# Reading an Antibody Interface on a Small Helical Protein

The site poses a mixed chemical problem: a greasy helix face ringed by charged side chains, next to loops whose exposed backbone wants hydrogen-bonding partners. A binder must cover the grease without burying unpaired charge. The target is a UPF0033 domain-containing protein from Euryarchaeota, and the binder is an antibody Fv. Every structure and every effect on binding described here was computed by a structure prediction model, not measured.

Target sequence: MELKLKQIEDGVFELDVRGNACPFPQIYTELALKKIGDARLEIITDNPPSARDLPIVLKKRGYQVESEKEGDHWRIKIWK

Starting binder: VH: QVQLQQSGPGLVKPSGTLSLTCAVSGAGSLLDALLSWVRQSPGRGLEWIGGIFDDVLTYYSPSLKSRVTMSVDQPKNQFSLHLTSVTAADTAVYYCARLKNYDQYWGQGTLVTVSS VL: DIQLTQSPSSLSVSVGDRVTITCRASQAISNSIAWYQQKPGKAPKLLLYADNSLQSGVPSRFSGSGSGTDFTLTISSLQPEDFATYYCQHVGPLSFFGGGTKVEIK

Predicted structure:
């Protein structure tokens, strides 16, 4: 499956992973990060546990991560 | 219907390499699926060995990482496990598994005995 | 690394009993616990995923609960076909199993 990355600004990509439970939100996020290199990534997820745990995993790997609830979903912003 | 058929030798000499193949039928392709190997030793429970997604992301159990390799043959709809430098502790029933969209399918299991 | 500790390691129970099996994670995990049933000579069978989601074709007497580090599998009224070994699994990119719980006839 080809990731449906959407460029929302210069050097900023968005990936919508709503409708997925573990392990797929993290797998798709890692695929996206591998594809975009040093660009910034914003993940949209409707999975509350992934919104909590994904920042923890990525921070341990050296990323800067901010998570924000937007109505019925979360936006997770990832950069270096 | 998706089916997983395992193949490979059931006896491996110590210090040798354990090699198993899992052939997948009824799925069309191996893309967008998490392909994994799990083992179960006598008297011990289940142990996850590793997984591979889209032949791009590989995940190996930390305890086995130095000895394990997994690969995918997309044209043949097969994926394989290689475990090097085996000892008696690697004697187990080995299972392959496929997870896609929370549909999970398992191979029949292969008993591999490590013995001289 | 995430370690899963199942308890008890075995149970002796009767048909009709309510059975509770616990799985404790070494650190907080989320929406990632699966439960399996395994009978001798067979591959494990998925019962529950994502902590409490029932797999298609699994009877409703099986249920899951818990959060954080403590998770449970419950069989509301044990049936003769439920004597088996049960495993919890943390399902992530790296995956880990609990030690198993053997449910035996009393």
């Amino acid at each position: 499956m080809e990731l449906k990355l959407k460029q929302i600004e210069d050097g900023v990509f968005e990936l919508d992973v709503r409708g997925n439970a573990c392990p797929f939100p993290q797998i798709y996020t890692e695929l996206a990060l591998k594809k975009i290199g040093d660009a910034r990534l914003e993940i949209i997820t409707d999975n509350p546990p992934s919104a909590r745990d994904l920042p923890i995993v990525l921070k341990k790997r050296g990323y800067q991560v901010e998570s924000e609830k937007e109505g019925d979903h979360w936006r997770i912003k990832i950069w270096k | 219907q998706v089916q997983l058929q395992q193949s490979g030798p059931g006896l491996v000499k110590p210090s040798g390499t354990l090699s198993l193949t899992c052939a997948v039928s009824g799925a069309g392709s191996l893309l967008d699926a998490l392909l994994s190997w799990v083992r179960q030793s006598p008297g011990r429970g289940l142990e996850w060995i590793g997984g591979i997604f889209d032949d791009v992301l590989t995940y190996y159990s930390p305890s086995l990482k130095s000895r394990v390799t997994m690969s995918v043959d997309q044209p043949k709809n097969q994926f394989s496990l290689h475990l090097t430098s085996v000892t008696a502790a690697d004697t187990a029933v080995y299972y392959c598994a496929r997870l896609k969209n929370y549909d999970q399918y398992w191979g029949q299991g292969t008993l591999v005995t490590v013995s001289s | 690394d995430i370690q899963l500790t199942q308890s008890p390691s075995s149970l002796s129970v009767s048909v009709g009993d309510r059975v509770t099996i616990t799985c404790r994670a070494s650190q907080a995990i989320s929406n990632s616990i699966a439960w399996y049933q395994q009978k001798p000579g067979k591959a494990p069978k998925l019962l529950l995923y994502a902590d409490n989601s029932l797999q298609s074709g699994v009877p409703s007497r099986f249920s899951g609960s818990g959060s954080g580090t403590d998770f449970t599998l419950t069989i509301s009224s044990l049936q003769p076909e439920d004597f088996a070994t049960y495993y919890c699994q943390h399902v992530g990119p790296l995956s880990f199993f609990g030690g198993g719980t053997k449910v035996e006839i009393k």

Binder residues carry the prefix H: or L: for heavy or light chain; target residues carry none. Numbering runs sequentially along each chain.

In the starting model, H:Leu34, H:Phe53, H:Leu57 and H:Tyr59 covered the helix around Phe24, Ile27 and Leu31, with H:Tyr59 also hydrogen-bonding to Glu30. H:Tyr102 reached the Ala21 loop, H:Asp32 met Met1, and the light chain sat over Cys22, Pro23 and Pro49. This design was the first "current lead", against which substitutions were compared.

## Round 1: CDR-L1 and CDR-L3

Engagement of the target by the L:Ser30Gly + L:Gly92Arg variant was predicted to wane sharply, so the current lead stayed. L:Ser30 had rested on Pro49 and hydrogen-bonded to Asp53, while L:Gly92 only grazed Pro23. The model could not place the variant reliably, so its new contacts are unknown. One likely factor is that glycine has no side chain with which to keep the bond to Asp53.

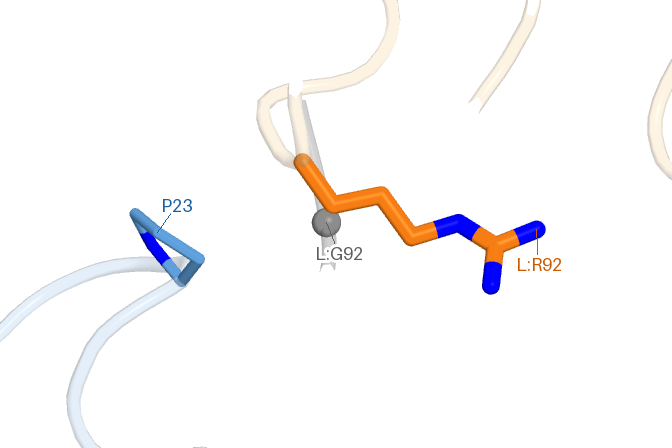
L:Gly92Arg near target Pro23, with the old side chain gray, the new one orange and the target's residues blue. Here and below, any dashes link polar atoms that lie close in one sampled model; the text follows the consensus of the predictions, so the two can differ.

## Round 2: CDR-H1 and CDR-H2

Owing to H:Leu34Trp + H:Tyr59Ala, the complex was predicted to weaken greatly, and the lead was kept. H:Leu34 had packed against Ile27; H:Tyr59 had covered the same residue and hydrogen-bonded to Glu30. No dependable pose emerged for the pair. Alanine probably cost something here, being small and unable to make the side-chain bond to Glu30.

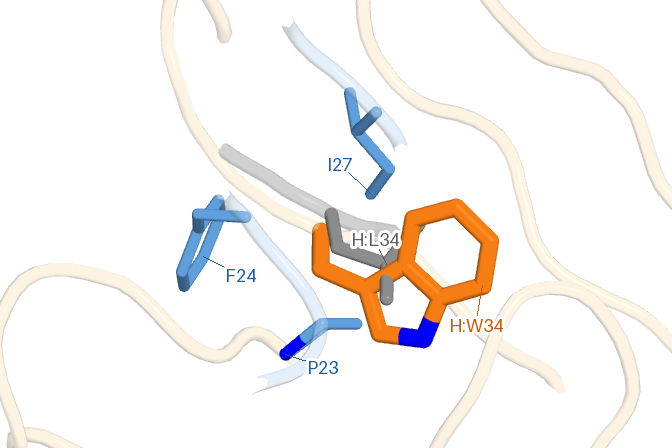
H:Leu34Trp beside target Pro23, Phe24 and Ile27.

## Round 3: CDR-H2 and CDR-L1

With H:Leu57Tyr + L:Ser30Met in place, the target was predicted to be engaged far worse than by the current lead, which remained. H:Leu57 had lain across Ile27, Glu30 and Leu31, and L:Ser30 had paired with Asp53 beside Pro49. The variant's own contacts could not be read with confidence. Methionine's nonpolar side chain is a plausible liability, since it cannot replace serine's hydrogen bond.

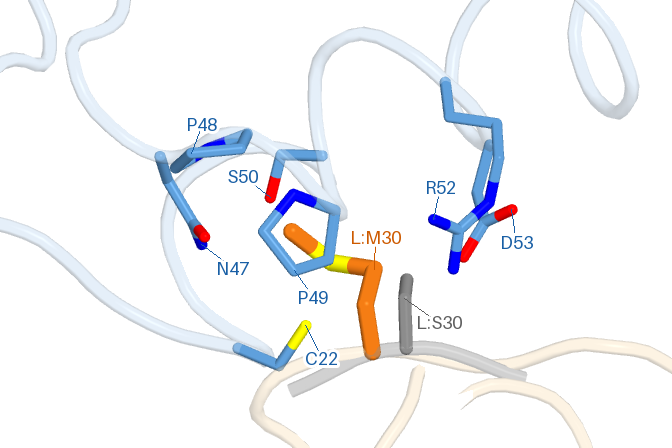
L:Ser30Met among target Cys22, Asn47, Pro48, Pro49, Ser50, Arg52 and Asp53.

## Round 4: CDR-H2 and CDR-L1

Engagement by the H:Tyr59Ser + L:Ser30Asn variant was expected to fall off heavily; neither substitution was carried forward. Serine kept a hydroxyl at H:59 but gave up the tyrosine ring that had covered Ile27, which may have mattered. L:Ser30Asn is harder to explain: asparagine can also hydrogen-bond, and the model gave no trustworthy pose to show what became of Asp53.

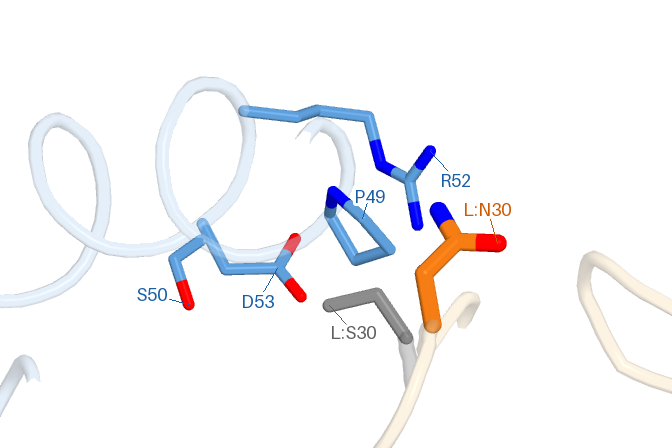
L:Ser30Asn near target Pro49, Ser50, Arg52 and Asp53.

## Round 5: CDR-H2 and CDR-L1

Owing to H:Tyr59His + L:Ser30Glu, the complex was modelled as much weaker, leaving the lead unchanged. The same two sites were involved: H:Tyr59 against Ile27 and Glu30, L:Ser30 against Pro49 and Asp53. The new arrangement was too uncertain to interpret. Glutamate would probably bring a negative charge toward negatively charged Asp53, an unfavorable pairing.

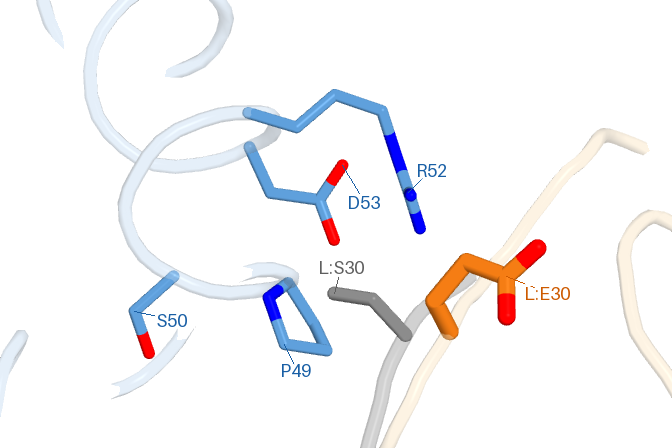
L:Ser30Glu near target Pro49, Ser50, Arg52 and Asp53.

## Round 6: two sites in CDR-H2

With H:Phe53Lys + H:Leu57Ile in place, the target was predicted to be engaged far less well than by the current lead, which stood. H:Phe53 had spread over Phe24, Ile27, Tyr28 and Leu31, beside H:Leu57 on Ile27, Glu30 and Leu31. No firm pose was available for the replacements. Lysine likely suited this patch poorly, because its charge would be set against mostly greasy neighbors.

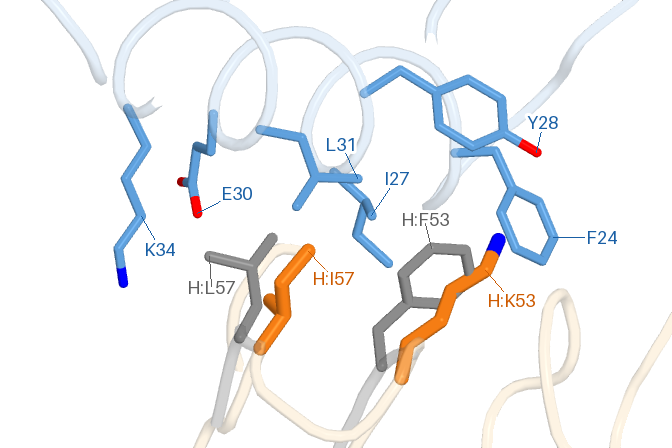
H:Phe53Lys and H:Leu57Ile over target Phe24, Ile27, Tyr28, Glu30, Leu31 and Lys34.

## Round 7: CDR-H2 and CDR-L1

Engagement of the target by the H:Leu57Glu + L:Asn31Tyr variant was predicted to drop steeply, and the lead was retained. H:Leu57 had touched Ile27, Glu30 and Leu31; L:Asn31 had sat on Pro49. Where the new side chains would settle remained unclear. Glutamate probably fits badly beside Glu30, whose charge has the same sign.

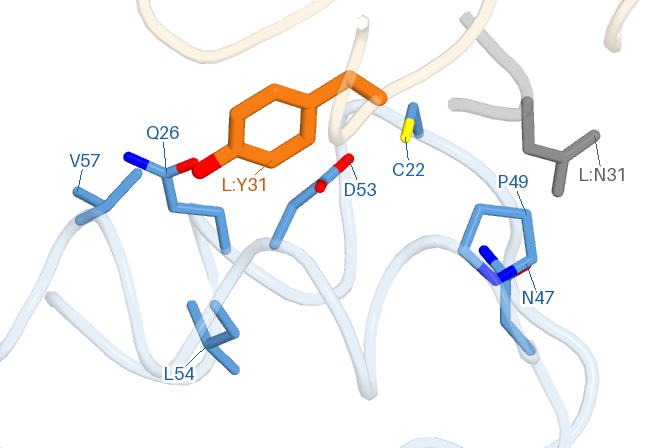
L:Asn31Tyr near target Cys22, Gln26, Asn47, Pro49, Asp53, Leu54 and Val57.

## Round 8: CDR-H1 and CDR-H2

Owing to H:Leu34Ala + H:Asp54Asn, the complex was expected to weaken by a wide margin, so both were dropped. H:Leu34 had packed on Ile27, whereas H:Asp54 made only marginal contact with Met1. The variant's placement was unreliable. Alanine may simply have offered too little greasy surface to Ile27.

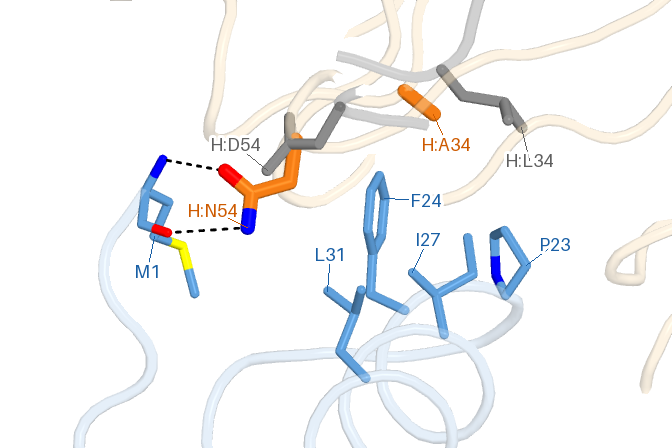
H:Leu34Ala and H:Asp54Asn near target Met1, Pro23, Phe24, Ile27 and Leu31.

## Round 9: CDR-H2 and CDR-H3

With H:Phe53Asn + H:Tyr102Trp in place, the target was modelled as engaged much worse than by the current lead, which held. H:Phe53 had covered the helix patch; H:Tyr102 had packed on Ala21 and Phe24, its side chain bonding to Ala21's backbone. The replacement contacts could not be resolved. Polar asparagine was probably a poor substitute on the greasy patch.

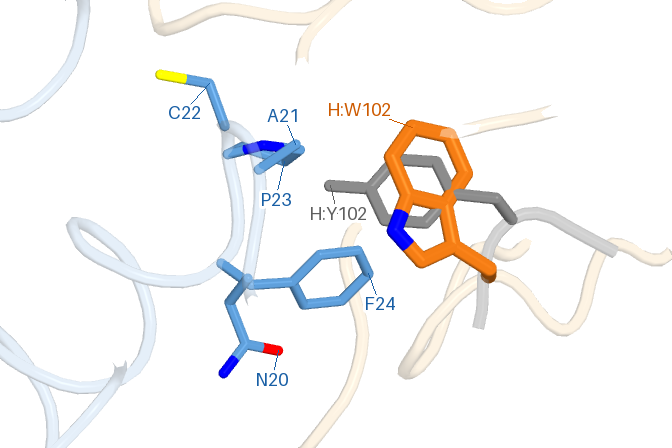
H:Tyr102Trp near target Asn20, Ala21, Cys22, Pro23 and Phe24.

## Round 10: two sites in CDR-L1

Engagement of the target by the L:Ala28Asn + L:Asn31Ser variant was predicted to intensify, and it became the current lead. L:Ala28 had made no steady contact; L:Asn28 packed on Arg52 and hydrogen-bonded to it through both backbone and side chain. L:Ser31 stayed on Pro49. Elsewhere, H:Leu34 added Phe24, while H:Tyr102 lost its bond to Ala21 and its packing on Phe24. Asparagine's polar side chain plausibly suits charged Arg52 better than alanine's, though the pair was not separated.

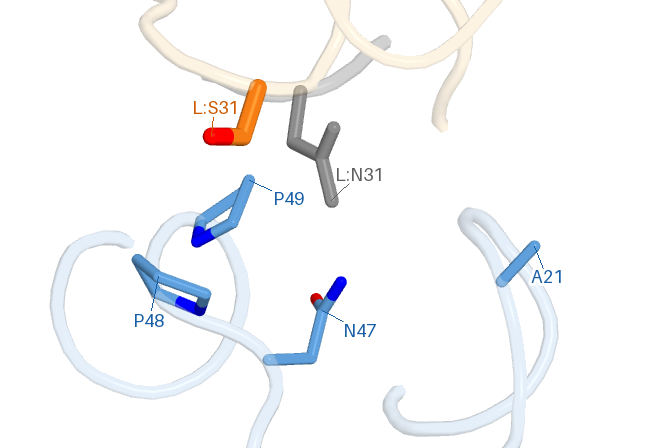
L:Asn31Ser near target Ala21, Asn47, Pro48 and Pro49.

## Round 11: two sites in CDR-L3

Owing to L:Val91Leu + L:Gly92Asp, the complex was predicted to weaken greatly relative to the new lead, which was kept. L:Val91 now packed on Cys22, and L:Gly92 still only brushed Pro23. The model offered no secure placement for either new side chain. Aspartate may have been costly because it put a charge beside nonpolar Pro23.

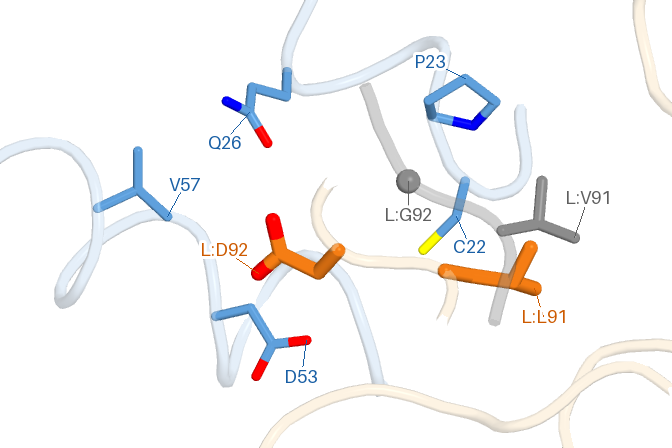
L:Val91Leu and L:Gly92Asp near target Cys22, Pro23, Gln26, Asp53 and Val57.

## Round 12: CDR-H1 and CDR-H2

With H:Leu34Ile + H:Phe53Arg in place, the target was expected to be engaged far worse than by the current lead, which remained. H:Leu34 had touched Phe24 and Ile27; H:Phe53 had covered those two plus Tyr28 and Leu31. The variant had no well-defined pose. Arginine's charge was probably ill matched to that largely greasy surface.

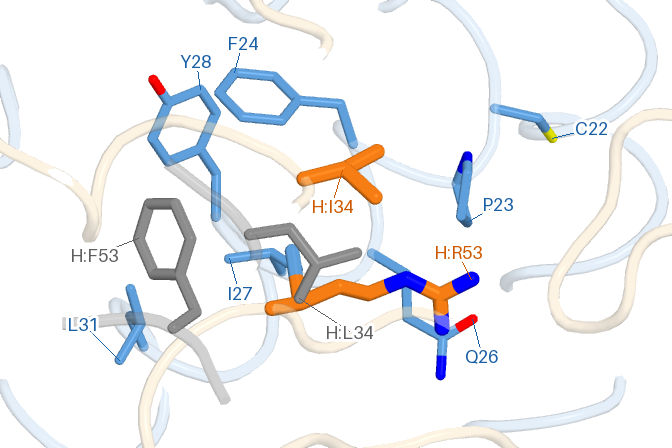
H:Phe53Arg and H:Leu34Ile near target Cys22, Pro23, Phe24, Gln26, Ile27, Tyr28 and Leu31.

## Round 13: CDR-H2 and CDR-H3

Engagement of the target by the H:Phe53Leu + H:Tyr102Val variant was predicted to intensify greatly, making it the current lead. H:Leu53 kept Ile27, Tyr28 and Leu31 but released Phe24, and H:Val102 merely skimmed Ala21, where tyrosine had packed. Meanwhile H:Asp32 packed on Leu3, bonded to its backbone, and made a bond from its own backbone to Tyr28. H:Leu57 lost Ile27 and Lys34, and L:Asn28 no longer packed on Arg52. The gains at H:Asp32 may account for part of the improvement, but the contacts do not divide credit between the substitutions.

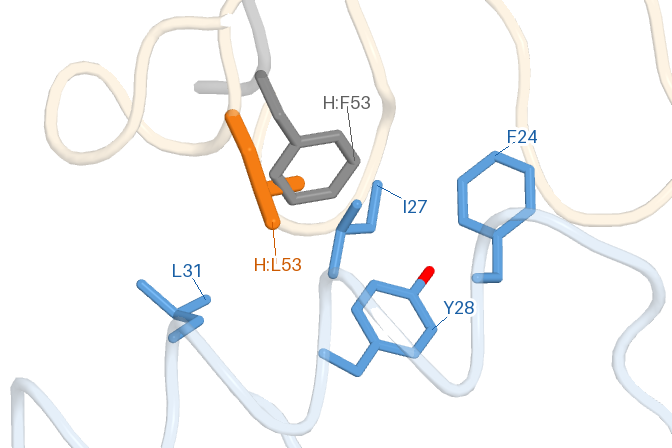
H:Phe53Leu over target Phe24, Ile27, Tyr28 and Leu31.

## Round 14: CDR-H3 and CDR-L1

Owing to H:Asn101Asp + L:Ser30Lys, the complex was modelled as far weaker, and the lead was unchanged. H:Asn101 had packed on Asn20 while its side chain bonded to the backbone of Gly19 and Ala21; L:Ser30 had bonded to Arg52 through its backbone. The variant's contacts were left undetermined. Lysine probably sat uneasily near Arg52, as both are positively charged.

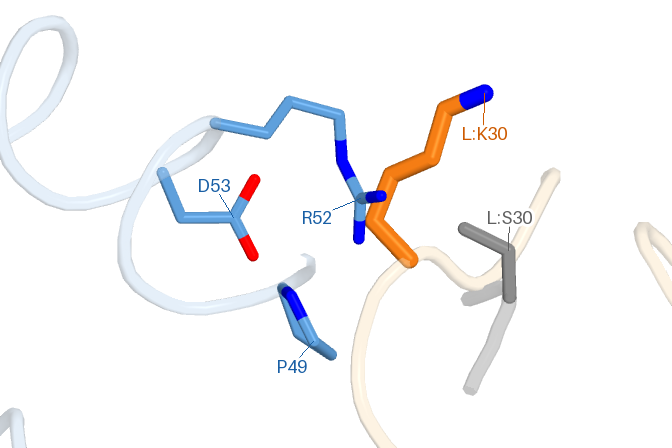
L:Ser30Lys near target Pro49, Arg52 and Asp53.

## Round 15: CDR-H2 and CDR-L3

With H:Tyr59Asn + L:Gly92Asn in place, the target was predicted to be engaged much worse than by the current lead, which was retained. H:Tyr59 had covered Ile27 and bonded to Glu30, while L:Gly92 lay at the edge of Pro23. No convincing pose replaced these contacts. Asparagine, smaller than tyrosine and lacking its ring, likely covered Ile27 less well.

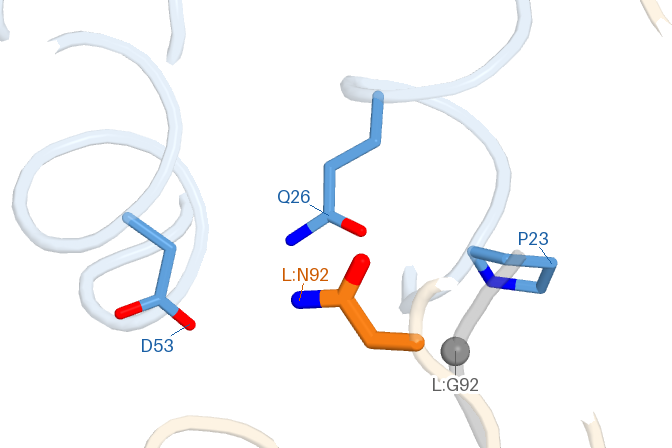
L:Gly92Asn near target Pro23, Gln26 and Asp53.

## Round 16: CDR-H2 and CDR-L3

Engagement of the target by the H:Leu53Phe + L:Gly92Asp variant was predicted to wane, clearly though less drastically than in many rounds, and the lead stayed. H:Phe53 regained Phe24 while keeping Ile27, Tyr28 and Leu31. H:Asp32, however, lost Leu3 and exchanged its backbone bond to Tyr28 for a side-chain one. L:Asp92 came close to Asp53, and repulsion between these like charges is a reasonable suspect, though the phenylalanine was not tested alone.

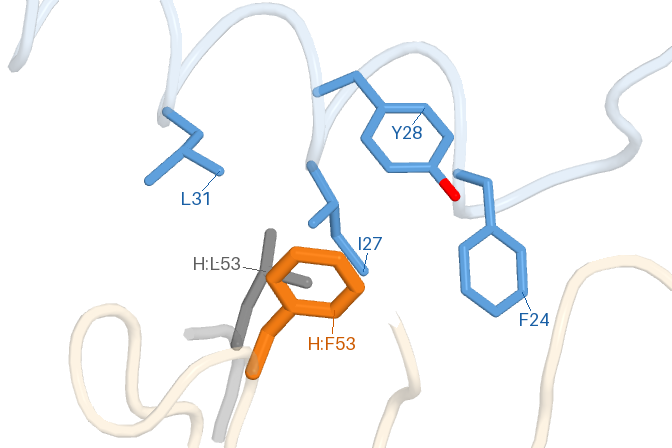
H:Leu53Phe over target Phe24, Ile27, Tyr28 and Leu31.

## Round 17: CDR-H1 and CDR-L1

Owing to H:Asp32Ser + L:Ser31Thr, the complex was predicted to hold about as before, so the current lead was not replaced. H:Asp32 had touched Glu2, Leu3 and Tyr28, bonding to Leu3's backbone. H:Ser32 bonded to Met1's backbone instead, and kept the backbone bond to Tyr28. L:Thr31 had only a faint contact with Pro49, where serine had packed. Serine's hydroxyl can still hydrogen-bond, which may explain the small net change.

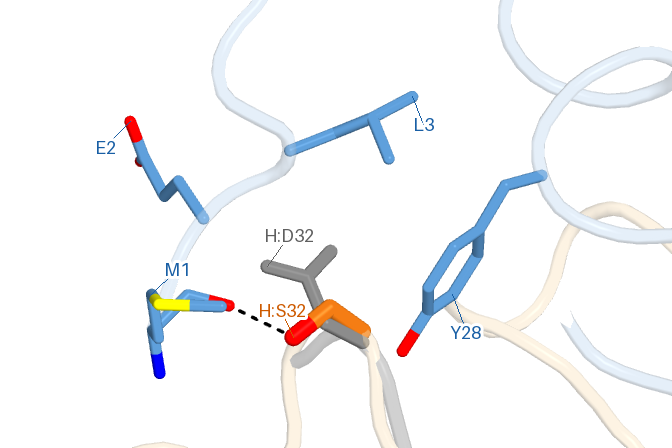
H:Asp32Ser near target Met1, Glu2, Leu3 and Tyr28.

## The overall best

The best design was the lead from Round 13, predicted to bind far better than the start. It carries H:Phe53Leu, H:Tyr102Val, L:Ala28Asn and L:Asn31Ser.

Final binder: VH: QVQLQQSGPGLVKPSGTLSLTCAVSGAGSLLDALLSWVRQSPGRGLEWIGGILDDVLTYYSPSLKSRVTMSVDQPKNQFSLHLTSVTAADTAVYYCARLKNVDQYWGQGTLVTVSS VL: DIQLTQSPSSLSVSVGDRVTITCRASQNISSSIAWYQQKPGKAPKLLLYADNSLQSGVPSRFSGSGSGTDFTLTISSLQPEDFATYYCQHVGPLSFFGGGTKVEIK

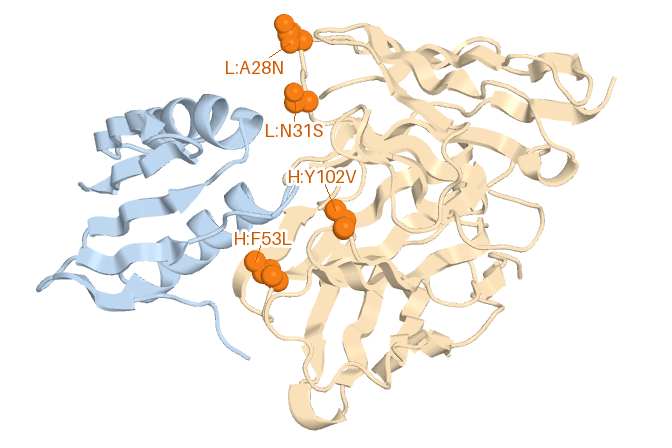
The whole final complex, with the target pale blue, the binder pale orange, and the side chains that differ from the start as orange spheres.

## What this target wants from a binder

The predictions favor a greasy heavy-chain center. H:53 needs a nonpolar side chain over Ile27, Tyr28 and Leu31: lysine, asparagine and arginine all appeared in much weaker variants. Leucine is in the best design, but its advantage over phenylalanine was never isolated. Leucine is also the safe choice at H:34 and H:57, where every alternative tried came in a losing pair.

At H:59, keep tyrosine, which joins cover for Ile27 to a hydrogen bond with Glu30; four smaller replacements all fell in losing pairs. Keep H:Asn101 for the loop backbone at Gly19 and Ala21. H:32 wants a small polar residue able to hydrogen-bond near the target's first residues, and both aspartate and serine seem to serve. H:102 can be valine, at least alongside H:Leu53.

On the light chain, keep serine at L:30, where no replacement succeeded, and a small polar residue at L:31 against Pro49. Asparagine at L:28 came in with an improvement, but its contact with Arg52 is not a main feature of the final model. Leave L:92 as glycine: arginine, asparagine and aspartate all accompanied losses, and aspartate risks repulsion from Asp53.

Above all, avoid charge on the greasy helix face and like charges facing Glu30, Arg52 or Asp53. Because substitutions were tested in pairs, these lessons about single positions remain provisional.